# Fitting a nanobody to a CDI immunity protein

How does a binder grip a surface that is part helix and part open loop? Our target, a CDI immunity protein domain-containing protein from Bacillaceae, poses that problem. Its helices mix leucines and aromatic rings with charged side chains, while a neighbouring glycine-containing loop exposes backbone. Any polar group that a binder covers gives up water and needs another partner.

Target sequence: MQKIVELFHDIDCTLSPMISFYSALSDQKFLKVLHYFSEETGYGNEYYTCTFSGDLEPWEEGYVENGIEFLDGTGDTDKSVIVDYETFLTYLHKICHVYMEDHAHDKEKVMALLHKIKQNHSNED

Starting nanobody (VHH): QLQLVETGGGLVKPGGSLRLSCVVSGFPIEDLALAWVRQAPGKELEWVSSIIPELGETYYEDSVKGRFTISTDNAKNTLYLQMSSLKPEDTAVYYCAREKGSGRSGGIRLDHWGQGTQVTVSS

Numbering runs sequentially along each chain, without an antibody scheme. All structures and binding outcomes here are computed predictions, not laboratory measurements.

At the start, the binder's CDR2 loop lies against the helices and its CDR3 follows the target's loop. Each mutant is built on the incumbent, the best design so far, and compared with it.

## Leucine in place of both Ile52 and Gly106

Suppose we swap in leucine at both binder positions. Would that be an upgrade?

Result: No, a predicted downgrade. Ile52 rests against target Lys32 and His35, while Gly106 grazes the target's loop. The mutant has no reliable pose, so its contacts are unknown. Either altered branching at 52 or added bulk at 106 could be responsible.

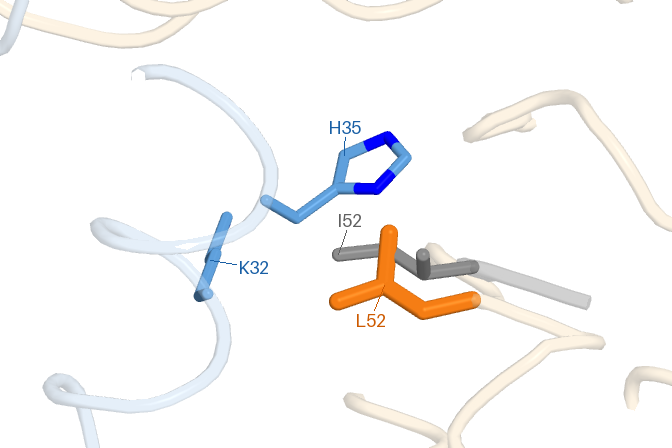
Leucine in place of Ile52 near target Lys32 and His35, with the old side chain gray, the new one orange and target residues blue. Throughout, dashed lines are the polar contacts of just the one model drawn; the text follows the consensus of the predictions, so the two can differ.

## Threonine in place of Ser102

Would threonine here leave the nanobody binding any differently from the incumbent?

Result: Yes, more weakly, by prediction. Binder Ser102 forms backbone-to-backbone hydrogen bonds with target Gly42 and Gly44, and its hydroxyl also bonds to the Gly44 backbone. The mutant cannot be placed with confidence. Since threonine keeps the hydroxyl, its extra methyl group plausibly crowds this close approach.

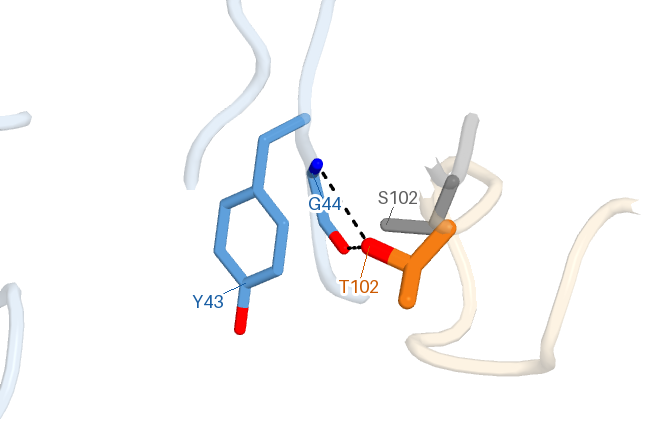
Threonine in place of Ser102, beside target Tyr43 and Gly44.

## Threonine in place of Ile52, glutamine in place of Leu55

Do these two polar replacements leave binding intact?

Result: No, they impair modelled binding. Ile52 meets target Lys32 and His35, while Leu55 nestles against target Leu31 and Leu113 and makes a backbone hydrogen bond to target Lys109. No dependable pose emerges. Lost hydrophobic surface is a reasonable explanation, though we cannot divide the blame.

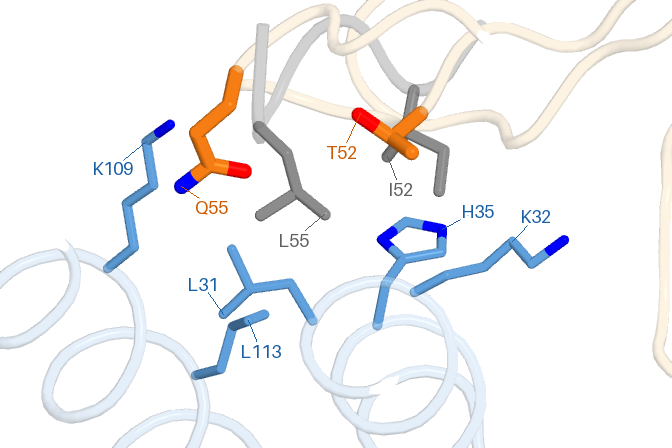
Thr52 and Gln55 overlaid on the earlier pose, with target Leu31, Lys32, His35, Lys109 and Leu113.

## Arginine in place of Ile52, tryptophan in place of Tyr59

A short answer, please: what is the expected effect of this pair?

Result: It is expected to diminish binding. Both original binder residues lean on target Lys32, and the mutant's placement is uncertain. Arginine may bring like charges together, or tryptophan may be too broad for the space tyrosine occupies.

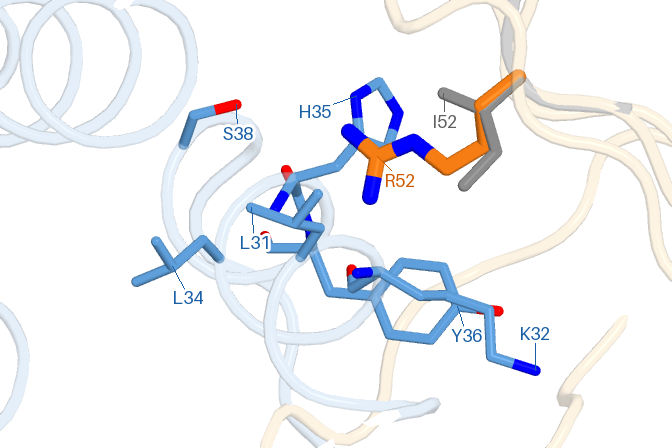
Arginine in place of Ile52, overlaid on the earlier pose near target Lys32, His35 and Tyr36.

## Lysine in place of Gly101, leucine in place of Gly103

Could these replacements boost affinity for the target?

Result: No, they are predicted to reduce it. Binder Gly101 brushes target Tyr36 and Gly42, and Gly103 pairs its backbone with target Asn45. The new contacts are unresolved. Glycine permits tight turns and close approaches, which either added side chain might obstruct.

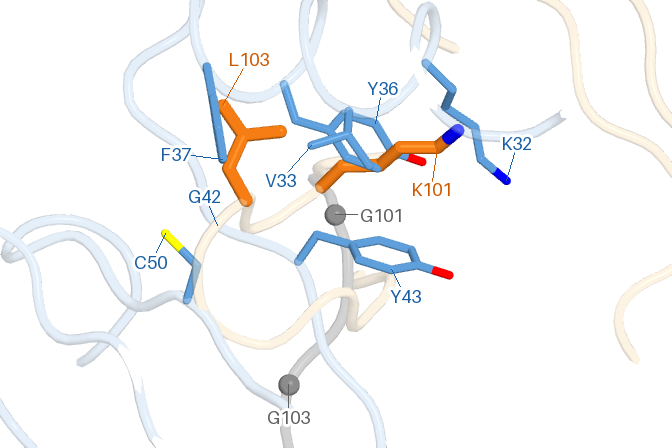
Lys101 and Leu103 overlaid on the earlier pose, with target residues including Tyr36, Gly42 and Tyr43.

## Tyrosine in place of Lys100, asparagine in place of Gly101

True or false: this mutant would outperform the incumbent.

Result: False, it is computed to underperform. Binder Lys100 lies against target Thr41, and Gly101 makes only glancing contact. No trustworthy pose shows what succeeds them. Both mutants that give position 101 a side chain lose, hinting at limited room, but each carries another replacement.

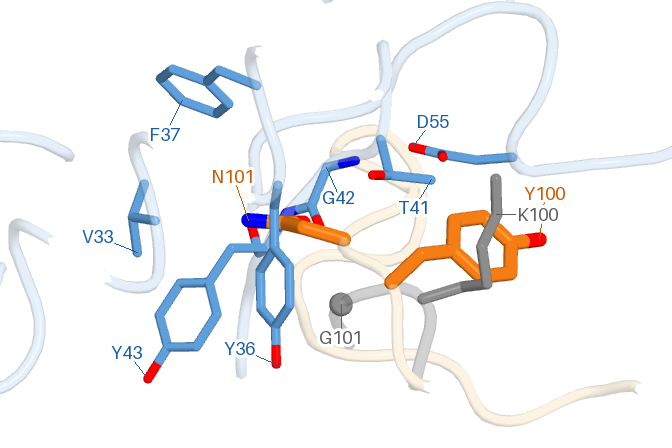
Tyr100 and Asn101 overlaid on the earlier pose, near target Tyr36, Thr41 and Gly42.

## Isoleucine in place of Ser102, proline in place of Gly103

Suppose both go into CDR3. Is that a step up for binding?

Result: No, a predicted step down, with no settled pose. The original pair hydrogen-bonds to the backbone of target Gly42, Gly44 and Asn45. Isoleucine adds bulk and lacks a hydroxyl, while proline stiffens the chain and lacks an amide hydrogen. Either could disrupt the pairing.

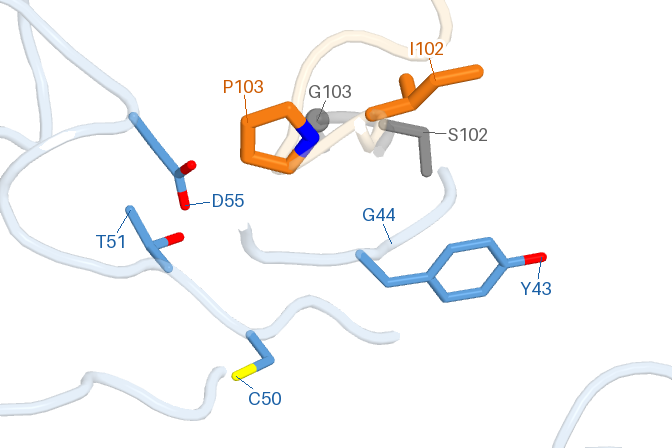
The Ile102 and Pro103 replacements, with target Tyr43, Gly44, Cys50, Thr51 and Asp55.

## Tryptophan in place of Ser102, glutamine in place of Arg104

Would this mutant hold the target any differently?

Result: Yes, its modelled hold is weaker, and its position is unclear. Binder Arg104 pairs backbones with target Glu46, touches target Leu71 and forms a salt bridge with target Asp78, which neutral glutamine cannot do. Yet even threonine is disfavored at 102, so tryptophan alone might explain the loss.

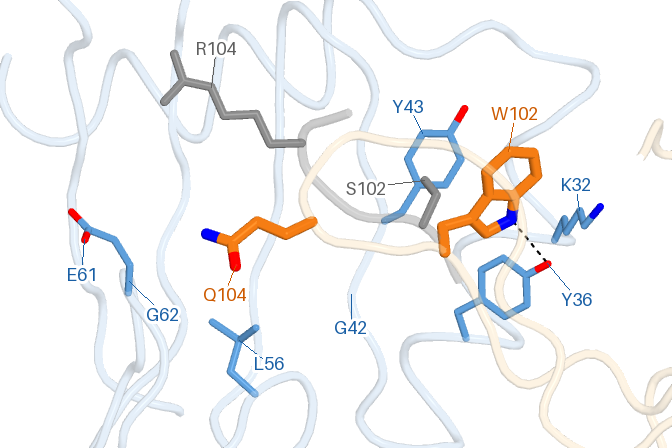
The Trp102 and Gln104 replacements, with target residues including Tyr36, Gly42, Tyr43 and Leu56.

## Leucine in place of Arg98

Does this single replacement leave binding intact?

Result: No, predicted binding suffers. Binder Arg98 only skims target Glu39, and the mutant yields no credible pose, so contacts explain little. Arginine may support the base of CDR3 or offer longer-range attraction to the acidic target.

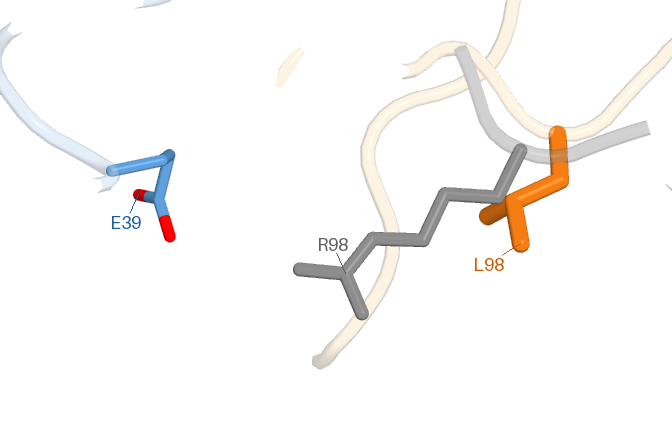
Leucine in place of Arg98, with target Glu39.

## Phenylalanine in place of Leu55, histidine in place of Gly106

Briefly, what should we expect these two rings to do to binding?

Result: They are expected to diminish it, and the starting design remains the incumbent. Leu55 fits against target Leu31 and Leu113, while Gly106 lightly meets target Gly44, Asn45 and Glu46. Either ring might fit poorly, but without a firm pose that remains an inference.

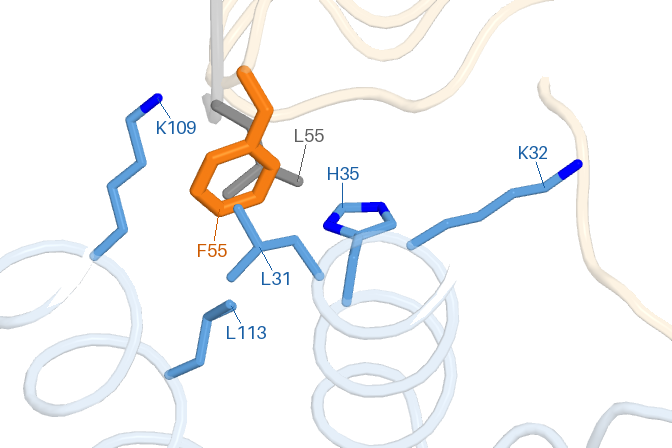
Phenylalanine in place of Leu55, with target Leu31, Lys32, His35, Lys109 and Leu113.

## Glycine in place of Ser105

Could glycine here strengthen the binder's grip?

Result: Yes, it boosts predicted binding, and this mutant becomes the incumbent. Ser105 has no lasting target contact, whereas Gly105 forms a backbone-to-backbone hydrogen bond with target Asn45. Meanwhile binder Arg104 loses its backbone bond to target Glu46. The trade suggests that CDR3 settles into a more favorable alignment.

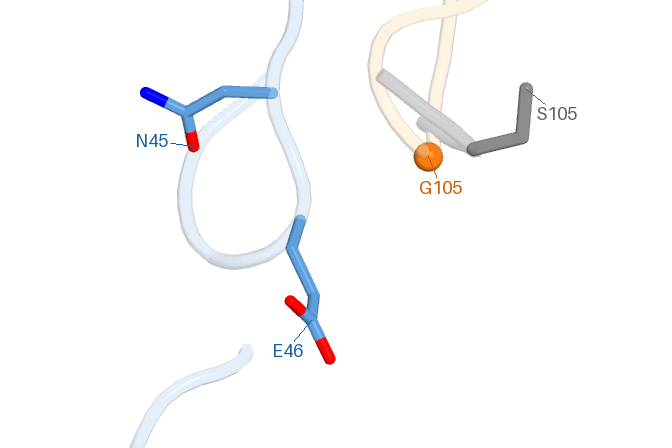
Glycine in place of Ser105, beside target Asn45 and Glu46.

## Tyrosine in place of both Leu32 and Glu54

True or false: the binder with these two tyrosines would outperform the incumbent.

Result: True, by a large predicted margin, and both are carried forward. In the incumbent, Glu54 hydrogen-bonds to target His35 and forms a salt bridge with target Lys116. Tyr54 gives up the bridge, keeps the hydrogen bond and lays its ring against target His35 and Leu113. Binder Tyr32 grazes target His35, as leucine does, and also target Glu39.

Elsewhere, binder Leu55 gains packing against target Lys109, binder Glu57 meets target Leu31, and binder Lys100 shifts from target Thr41 to Glu39. Tyr54 seems suited to this partly polar, partly oily patch, but neither tyrosine is tested alone.

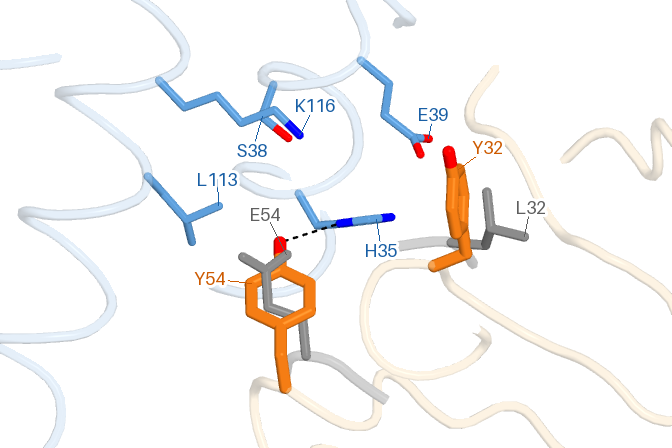
The Tyr32 and Tyr54 replacements, with target His35, Ser38, Glu39, Leu113 and Lys116.

## Valine in place of Leu55, methionine in place of Glu99

Suppose we make these two replacements. Would binding get an upgrade?

Result: No, a large predicted downgrade, without a reliable pose. Shorter valine may fail to span target Leu31, Lys109 and Leu113 as Leu55 does. Methionine is also a poor substitute in the hydrogen bond from Glu99 to target Tyr36. Either or both could matter.

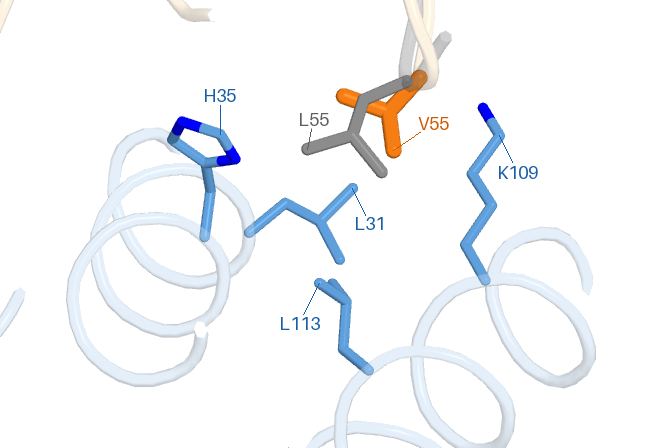
Valine in place of Leu55, overlaid on the earlier pose with target Leu31, His35, Lys109 and Leu113.

## Serine in place of Pro53, arginine in place of Gly107

Would this pair make the nanobody bind any differently?

Result: Yes, more strongly in the prediction, and both join the incumbent. Neither proline nor serine at 53 touches the target consistently. Gly107 brushes target Gly44, while Arg107 finds no steady partner. Contacts do not explain the gain, though loop shape or overall charge might.

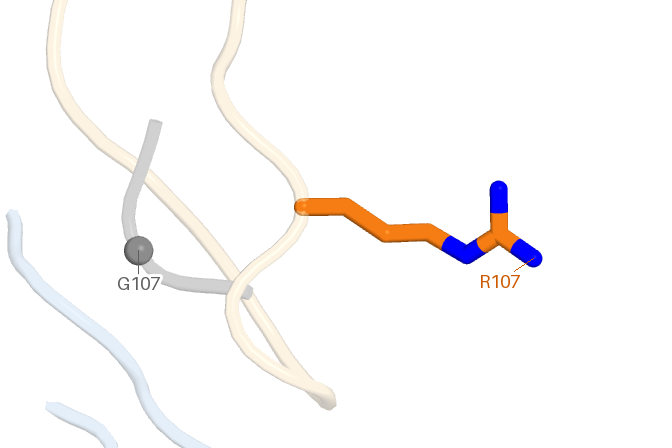
Arginine in place of Gly107, with the old binder overlaid on the new pose and no target residue near enough to draw.

## Histidine in place of Gly105

Does histidine here leave binding intact?

Result: Yes, predicted binding is essentially untouched, and the incumbent keeps glycine. His105 retains the backbone bond to target Asn45, and binder Arg104 gains contact with target Thr49. Since glycine and histidine both make a bond that serine does not, that bond seems more important than side-chain size.

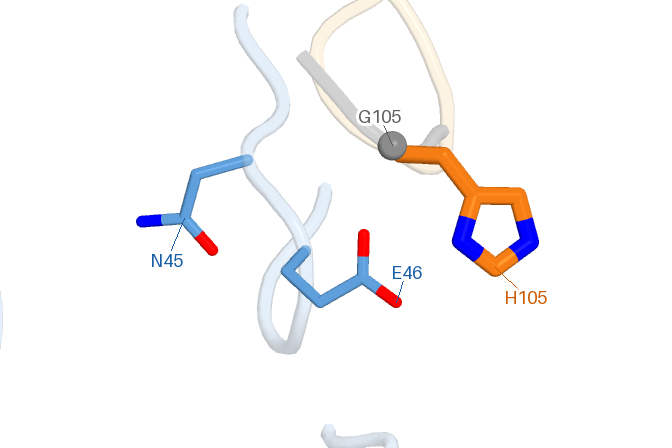
Histidine in place of Gly105, beside target Asn45 and Glu46.

## Histidine in place of Ile52, tryptophan in place of Leu55

What effect do we expect from this pair?

Result: It is expected to diminish binding greatly. Ile52 and Leu55 together cover target Leu31, Lys32, His35, Lys109 and Leu113. The mutant finds no convincing placement, perhaps because rigid rings cannot follow the surface that these aliphatic side chains fit.

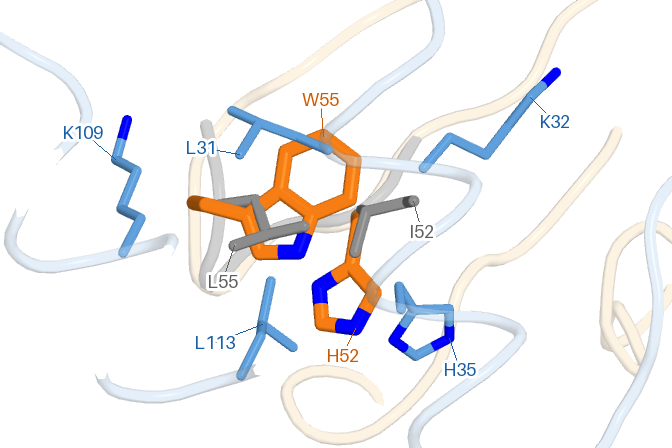
His52 and Trp55 overlaid on the earlier pose, with target Leu31, Lys32, His35, Lys109 and Leu113.

## What does this target want from a binder?

The best design carries Tyr32, Ser53, Tyr54, Gly105 and Arg107. Its interface is modelled with confidence, and its predicted binding is far better than that of the start.

Final sequence: QLQLVETGGGLVKPGGSLRLSCVVSGFPIEDYALAWVRQAPGKELEWVSSIISYLGETYYEDSVKGRFTISTDNAKNTLYLQMSSLKPEDTAVYYCAREKGSGRGGRIRLDHWGQGTQVTVSS

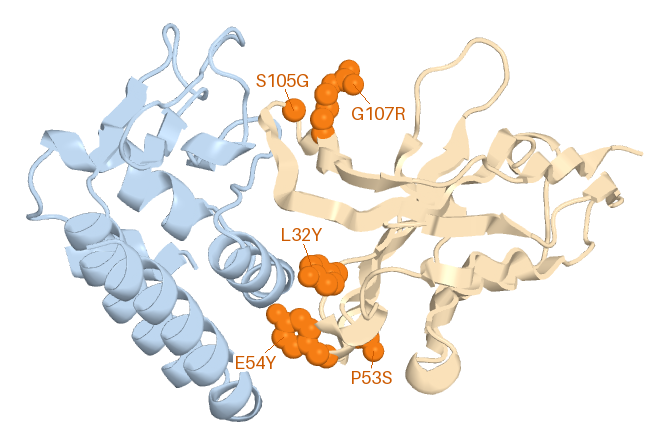
The whole final complex, with the target pale blue, the binder pale orange and side chains that differ from the start as orange spheres.

Against the helices, the predictions favor medium-sized aliphatic side chains: binder Ile52 on target Lys32 and His35, and binder Leu55 on target Leu31, Lys109 and Leu113. Binder Tyr54, favored together with Tyr32, offers both a ring and a hydrogen bond to target His35, while binder Tyr59 covers target Lys29 and Lys32.

Along the target's loop, they favor backbone pairing, through a small serine at binder position 102 and glycine or histidine at 105. Polar contacts complete the interface: binder Glu99 hydrogen-bonds to target Tyr36, and binder Lys100 and Arg109 form salt bridges with target Glu39 and Asp55, respectively.

The predictions argue most directly against enlarging binder Ser102 or putting leucine in place of binder Arg98. They also disfavor reshaping binder positions 52 and 55 or adding bulk at its glycines 101, 103 and 106, although those warnings rest entirely on paired replacements.